# Side-chain changes in a minibinder against an Ignavibacteriales sorting domain protein

The target was the secretion system C-terminal sorting domain-containing protein from Ignavibacteriales.

Target sequence, possibly a single domain of the protein: MYAVLDQENAITEIHEDNNKGYNILGVSPVLGLEDAANILPEDYALYQSYPNPFNPSTTIKYSIPNSDIVNIKVFDILGREVAVLLNEYKPAGTYNIEFNASRFASGVYFYQLHSGNFVETKKMVLLK

Starting binder sequence: SSSKEDIRKAFEKLEEAYDKNPEEFIEAMKDFYKAAVGDIADEDLEEIIEALDKDPDAKERQYRFFKVIFKSVMKDNS

All structures and binding outcomes described here were model predictions, and experiments might show something different.

## The binder's periphery and the target loop around Leu78

The first candidate, D39Y/A51Y, ranked better than the starting design. Neither binder position, 39 in a loop or 51 in helix 3, had a stable contact with the target before or after, so the contacts did not explain the gain. This candidate became the template, the best design so far, on which subsequent changes were made.

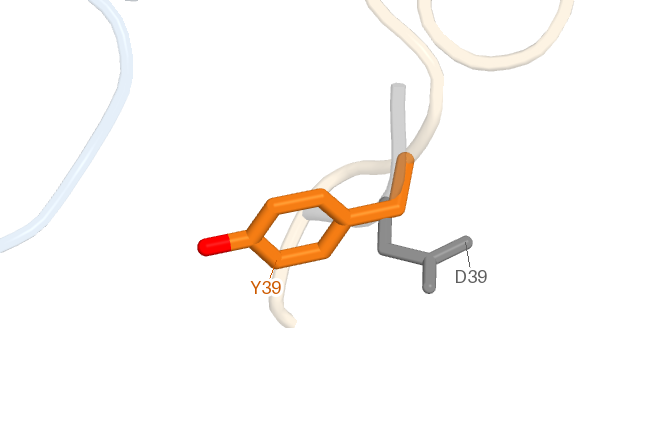
D39Y with the old binder laid onto the new pose, the old side chain gray and the new one orange; target residues, blue in close-ups, are too distant to be drawn here. Each close-up shows one of several predicted models, with close polar atoms joined by dashes; only those that persist from model to model count as bonds in the text.

Q62L/D76E was favored by the calculation, and both changes were kept. In helix 4, binder Gln62 had rested against target Leu78 and hydrogen-bonded to its backbone. Leu62 gave up the bond but preserved the packing, plausibly a good match between two nonpolar side chains. Binder loop residue 76 had no lasting contact in either form, although neither change could be credited alone.

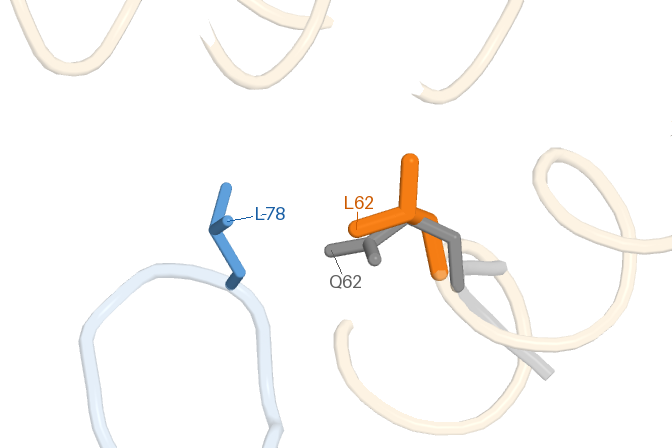
Q62L beside target Leu78.

The single change E47A ranked worse and was discarded. Glu47, in binder helix 3, had packed against target Leu78 and formed a salt bridge with target Arg80, whereas the short, uncharged alanine only grazed Leu78. Binder Asp44 also lost its contact with target Ile77. A new salt bridge from binder Lys75 to target Glu120 apparently did not compensate, suggesting that glutamate's reach and charge both suited this site.

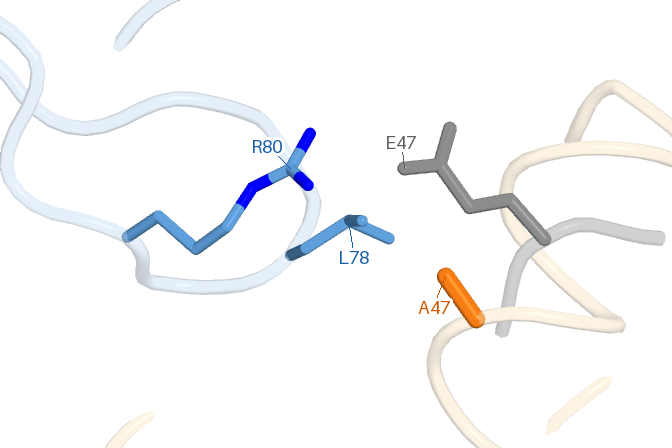
E47A with target Leu78 and Arg80.

The calculation disfavored E47A/K75P, leaving the template unchanged. Binder Ala47 again lacked the bridge to target Arg80. In helix 4, Pro75 lost the lysine's faint contact with target Glu120, and binder Ser72 lost its hydrogen bond to the backbone of target Thr121. Proline may have disturbed the helix, but its cost could not be separated from that of E47A.

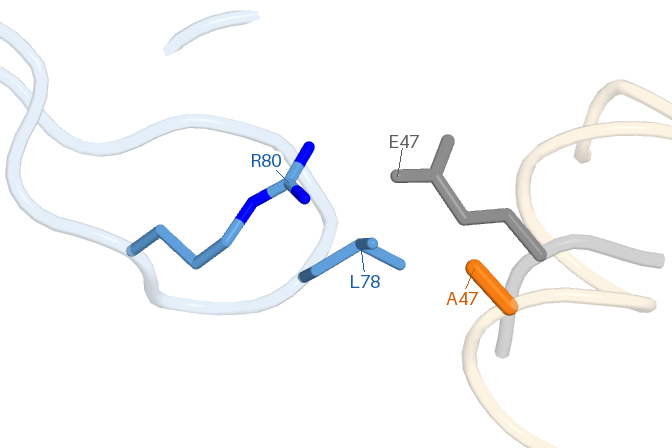
The E47A change of E47A/K75P, with target Leu78 and Arg80.

D44E/E47K, both in helix 3, ranked worse and was set aside. Binder Glu44 traded the aspartate's packing against target Ile77 for glancing contacts with Ile77, Ser106, Gly107 and Val108. Binder Lys47 scarcely reached target Leu78, and its positive charge could not pair with target Arg80. Binder Ile40, Ile48 and Tyr51 gained packing along the target loop while binder Phe65 lost Leu78, a rearrangement that evidently did not offset the losses.

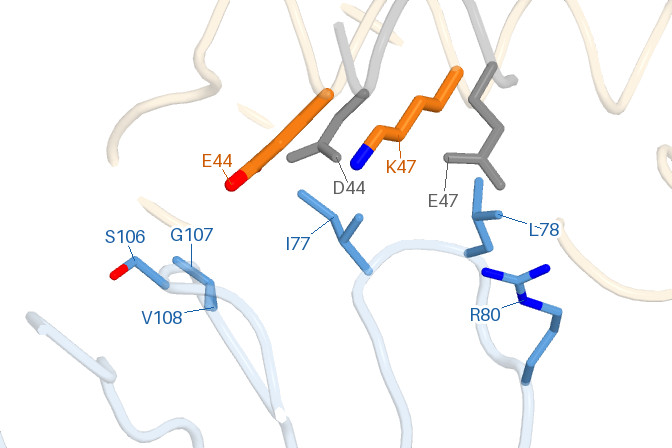
D44E/E47K with target Ile77, Leu78, Arg80, Ser106, Gly107 and Val108.

## The target loop and its neighboring strands

Y33V/F65V ranked far worse and was not retained. In the template, Tyr33 of helix 2 lay against target Ile77 and hydrogen-bonded to its backbone, while Phe65 of helix 4 covered target Phe75, Leu78, Gly79 and Phe110. The candidate could not be placed reliably on the target. Two small valines probably left this largely nonpolar surface poorly filled, though their separate effects were unknown.

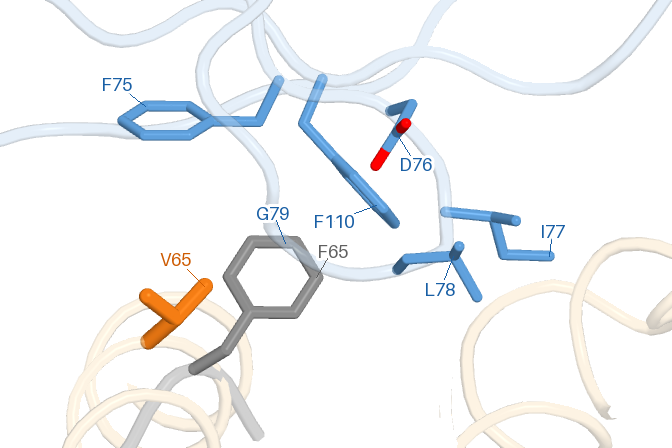
F65V with target Phe75, Phe110 and the loop from Asp76 to Gly79.

A41P/E47A/F66L was disfavored, and the template stood. Binder positions 41, in a loop, and 66, in helix 4, had no persistent target contact before or after. Ala47 once more gave up the bridge to target Arg80 and most of its contact with Leu78, a likely source of the decline. Elsewhere, binder Val37 gained packing with target Lys123, and binder Tyr51 met target Leu78 as binder Phe65 left it.

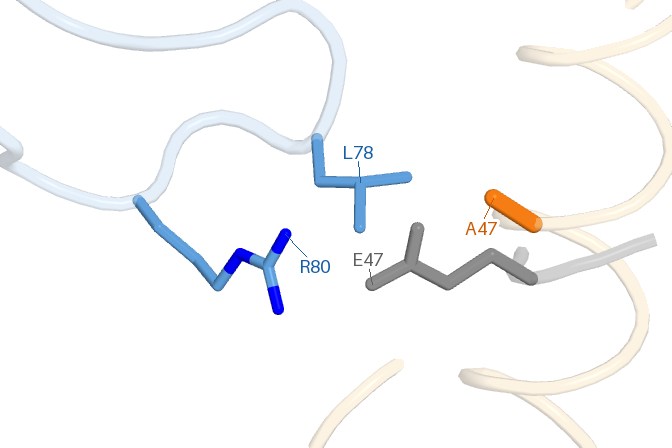
The E47A change of A41P/E47A/F66L, with target Leu78 and Arg80.

The calculation strongly disfavored I48V/F65M, which was dropped. Binder Ile48 in helix 3 had lain against target Leu78, a residue also contacted by binder Phe65. Shortening one side chain while exchanging the other's ring for a flexible chain may have loosened this cluster, but no dependable bound arrangement emerged to support that reading.

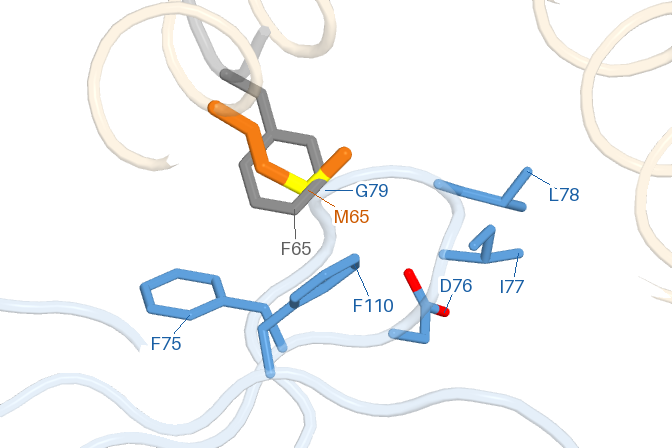
F65M with target Phe75, Phe110 and the loop from Asp76 to Gly79.

Y33F/V37I, both in helix 2, ranked far worse and was rejected. Its placement on the target was uncertain. Phenylalanine lacks the hydroxyl through which binder Tyr33 presumably bonded to the backbone of target Ile77. Binder Val37 had contacted target Val108 and made a backbone hydrogen bond to target Lys123, and the larger isoleucine might have crowded that site.

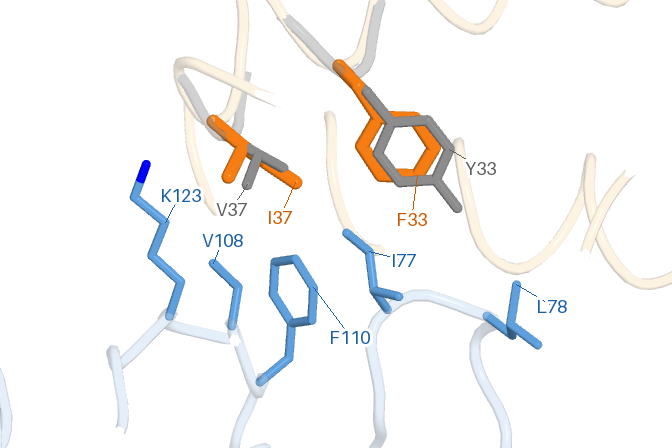
Y33F/V37I laid onto the earlier design's pose, with target Ile77, Leu78, Val108, Phe110 and Lys123.

Y33F/E47N was strongly disfavored and left the template as it was. No trustworthy complex was predicted once the binder lacked both the hydroxyl near target Ile77 and the charge facing target Arg80. Every replacement of binder Tyr33 had accompanied a large decline, which suggested that its hydrogen bond mattered, although a second change was always present.

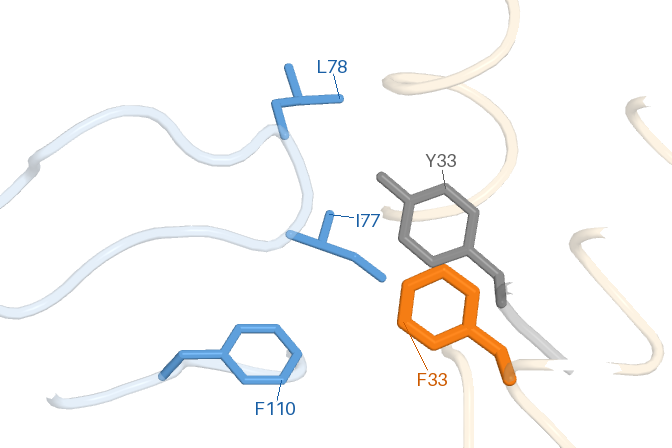
Y33F with target Ile77, Leu78 and Phe110.

## The target strands from Val108 to Lys123

Y39H/S72R ranked far worse and was not carried forward. Binder Tyr39 had only brushed target Val108, whereas binder Ser72 had sat against target Thr121 and hydrogen-bonded to its backbone. A bulky arginine may not have fitted where serine approached the strand so closely. Without a reliable model of the complex or a single-change comparison, this remained an inference.

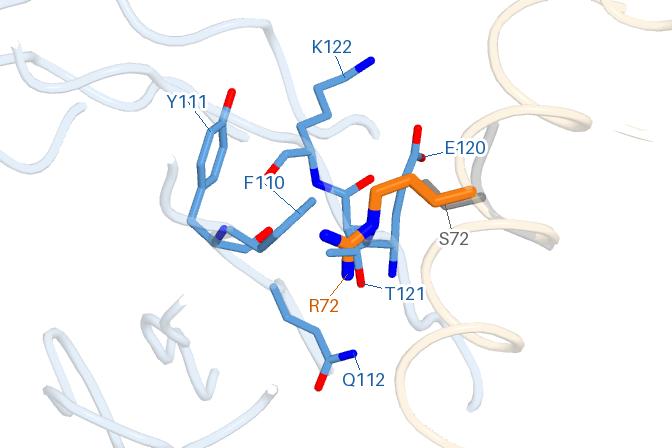
S72R laid onto the earlier design's pose, with target Phe110, Tyr111, Gln112, Glu120, Thr121 and Lys122.

K20G/A36Y/F65L ranked better and became the template. Binder loop position 20 remained out of steady contact. In helix 2, Ala36 had hardly reached target Lys123, but Tyr36 packed against target Phe110 and Lys123 and made a backbone hydrogen bond to the latter. Binder Leu65 kept target Phe75 and Phe110 while releasing Leu78 and Gly79, so a ring was not essential there in this combination.

The binder also shifted, bringing its Tyr51 against target Arg80 and its Val68 against target Val119 and Glu120, while its Ser72 lost packing with target Thr121. The added aromatic surface at position 36 was a plausible contributor, but no change was isolated.

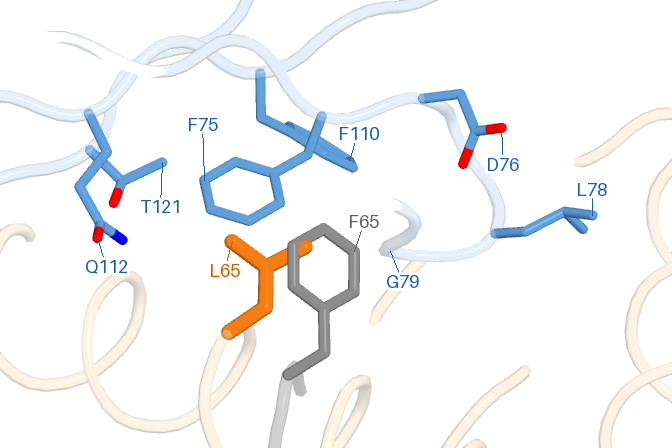
F65L with target Phe75, Asp76, Leu78, Gly79, Phe110, Gln112 and Thr121.

The calculation disfavored V37M/D44Q, and neither change was kept. Binder Met37 retained the valine's contacts with target Val108 and Phe110 and added Ile77, while binder Gln44 largely withdrew from Ile77. Binder Glu76 also came near target Glu120, a potentially repulsive pairing. Broader contact at one position therefore did not guarantee a better design.

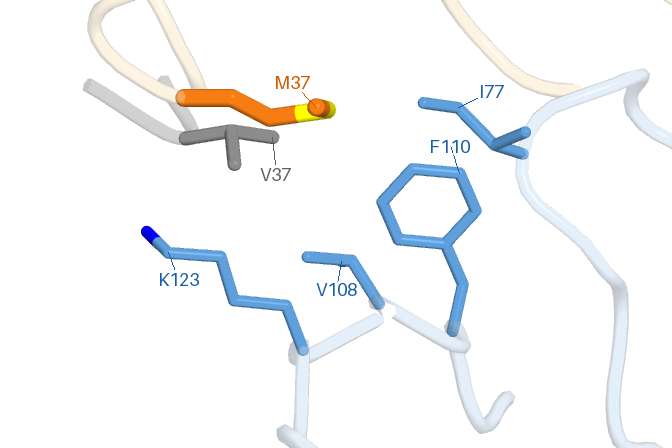
V37M with target Ile77, Val108, Phe110 and Lys123.

## The interface along binder helix 4

V68A was favored and entered the template. Binder Val68 had pressed against target Val119 and Glu120, whereas Ala68 only skimmed target Gln112 and Thr121. Binder Tyr33 gained packing with target Phe110, and binder Ser72 lost its contact with target Glu120. The local contacts did not account for the gain, but the smaller side chain may have let the binder settle more closely around Phe110.

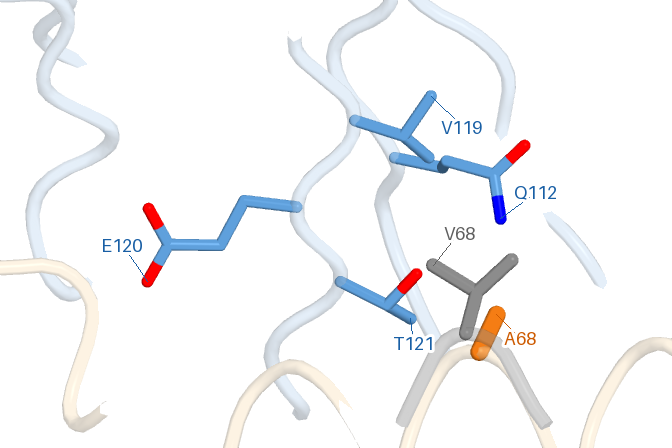
V68A with target Gln112, Val119, Glu120 and Thr121.

L62M/K75R ranked better, and both changes were adopted. Binder Met62 lay against target Leu78, as leucine had. Binder Lys75 had lacked a stable contact, but Arg75 packed against target Phe118, hydrogen-bonded to the backbone of Val119 and formed a salt bridge with Glu120. Arginine's flat, charged group, with several hydrogen-bond donors, seemed well suited to this mixed site. Binder Ser72 also regained its packing with target Glu120.

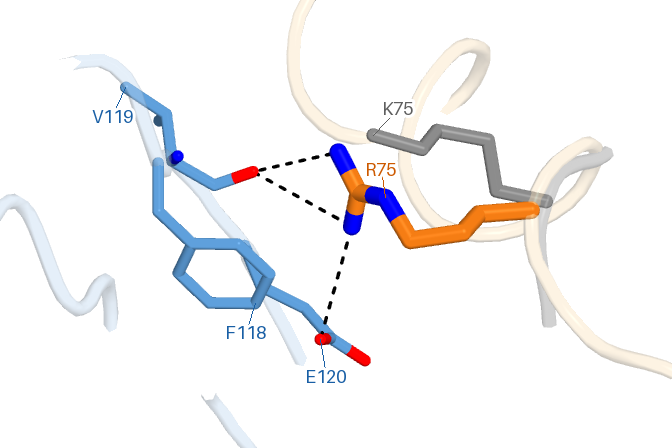
K75R with target Phe118, Val119 and Glu120.

The reversion M62L ranked worse, so methionine stayed. Binder Leu62 only lightly touched target Leu78 and Gly79, and packing was lost between binder Tyr33 and target Phe110, binder Ile48 and target Ile77, and binder Arg61 and target Gly79. With Arg75 held constant, this comparison showed that Met62 contributed in its own right, perhaps through its longer, more flexible reach.

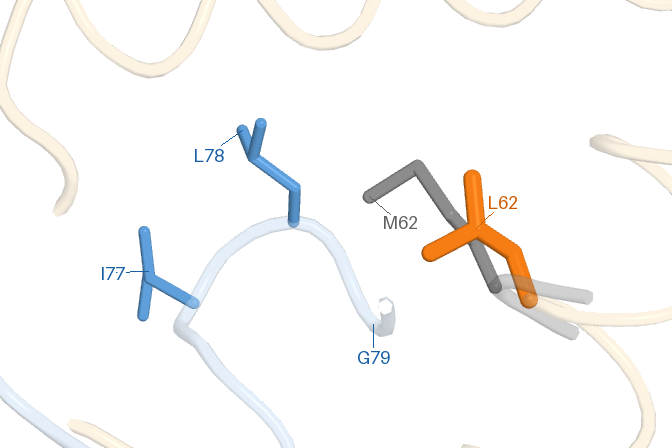
M62L with target Ile77, Leu78 and Gly79.

## The whole interface

The best design carried K20G/A36Y/D39Y/A51Y/Q62M/F65L/V68A/K75R/D76E. It ranked far better than the starting binder, and its interface was predicted with confidence.

Final binder sequence: SSSKEDIRKAFEKLEEAYDGNPEEFIEAMKDFYKAYVGYIADEDLEEIIEYLDKDPDAKERMYRLFKAIFKSVMRENS

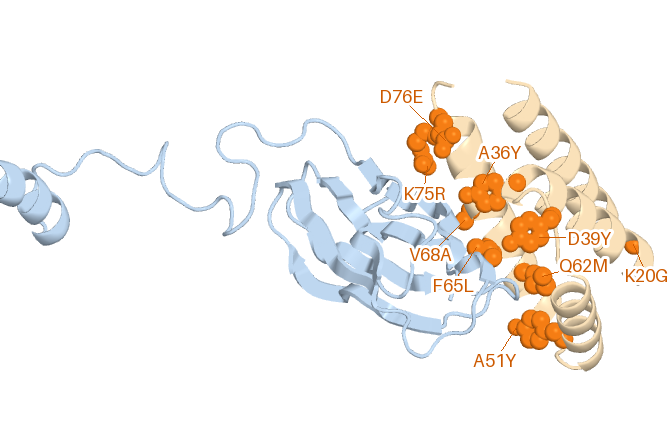
The final complex, with the target pale blue, the binder pale orange and the side chains that differ from the start shown as orange spheres.

The predictions favored a binder that enclosed the target's Ile77–Arg80 loop with nonpolar packing and well-placed polar groups. On the binder, this meant a hydrogen-bonding tyrosine at 33, a glutamate at 47 facing target Arg80, and methionine rather than leucine at 62, supported by Asp44, Ile48, Tyr51 and Arg61. The adjoining target surface of Phe75, Val108 and Phe110 was covered by aromatic and aliphatic binder residues, namely Tyr33, Tyr36, Val37, Leu65 and Ile69.

Along the target strand beginning at Phe118, the favored binder had a small alanine at 68, a serine at 72 bonded to the backbone of target Thr121, and an arginine at 75 paired with target Glu120. Binder Glu76 was more ambiguous, bridging to target Lys122 while lying near the like-charged Glu120.

The predictions argued against removing the acid at binder position 47. On evidence from combined changes only, they also disfavored replacing Tyr33 or Asp44, enlarging Val37 or Ser72, shortening Ile48, placing valine or methionine at 65, and introducing proline at 75.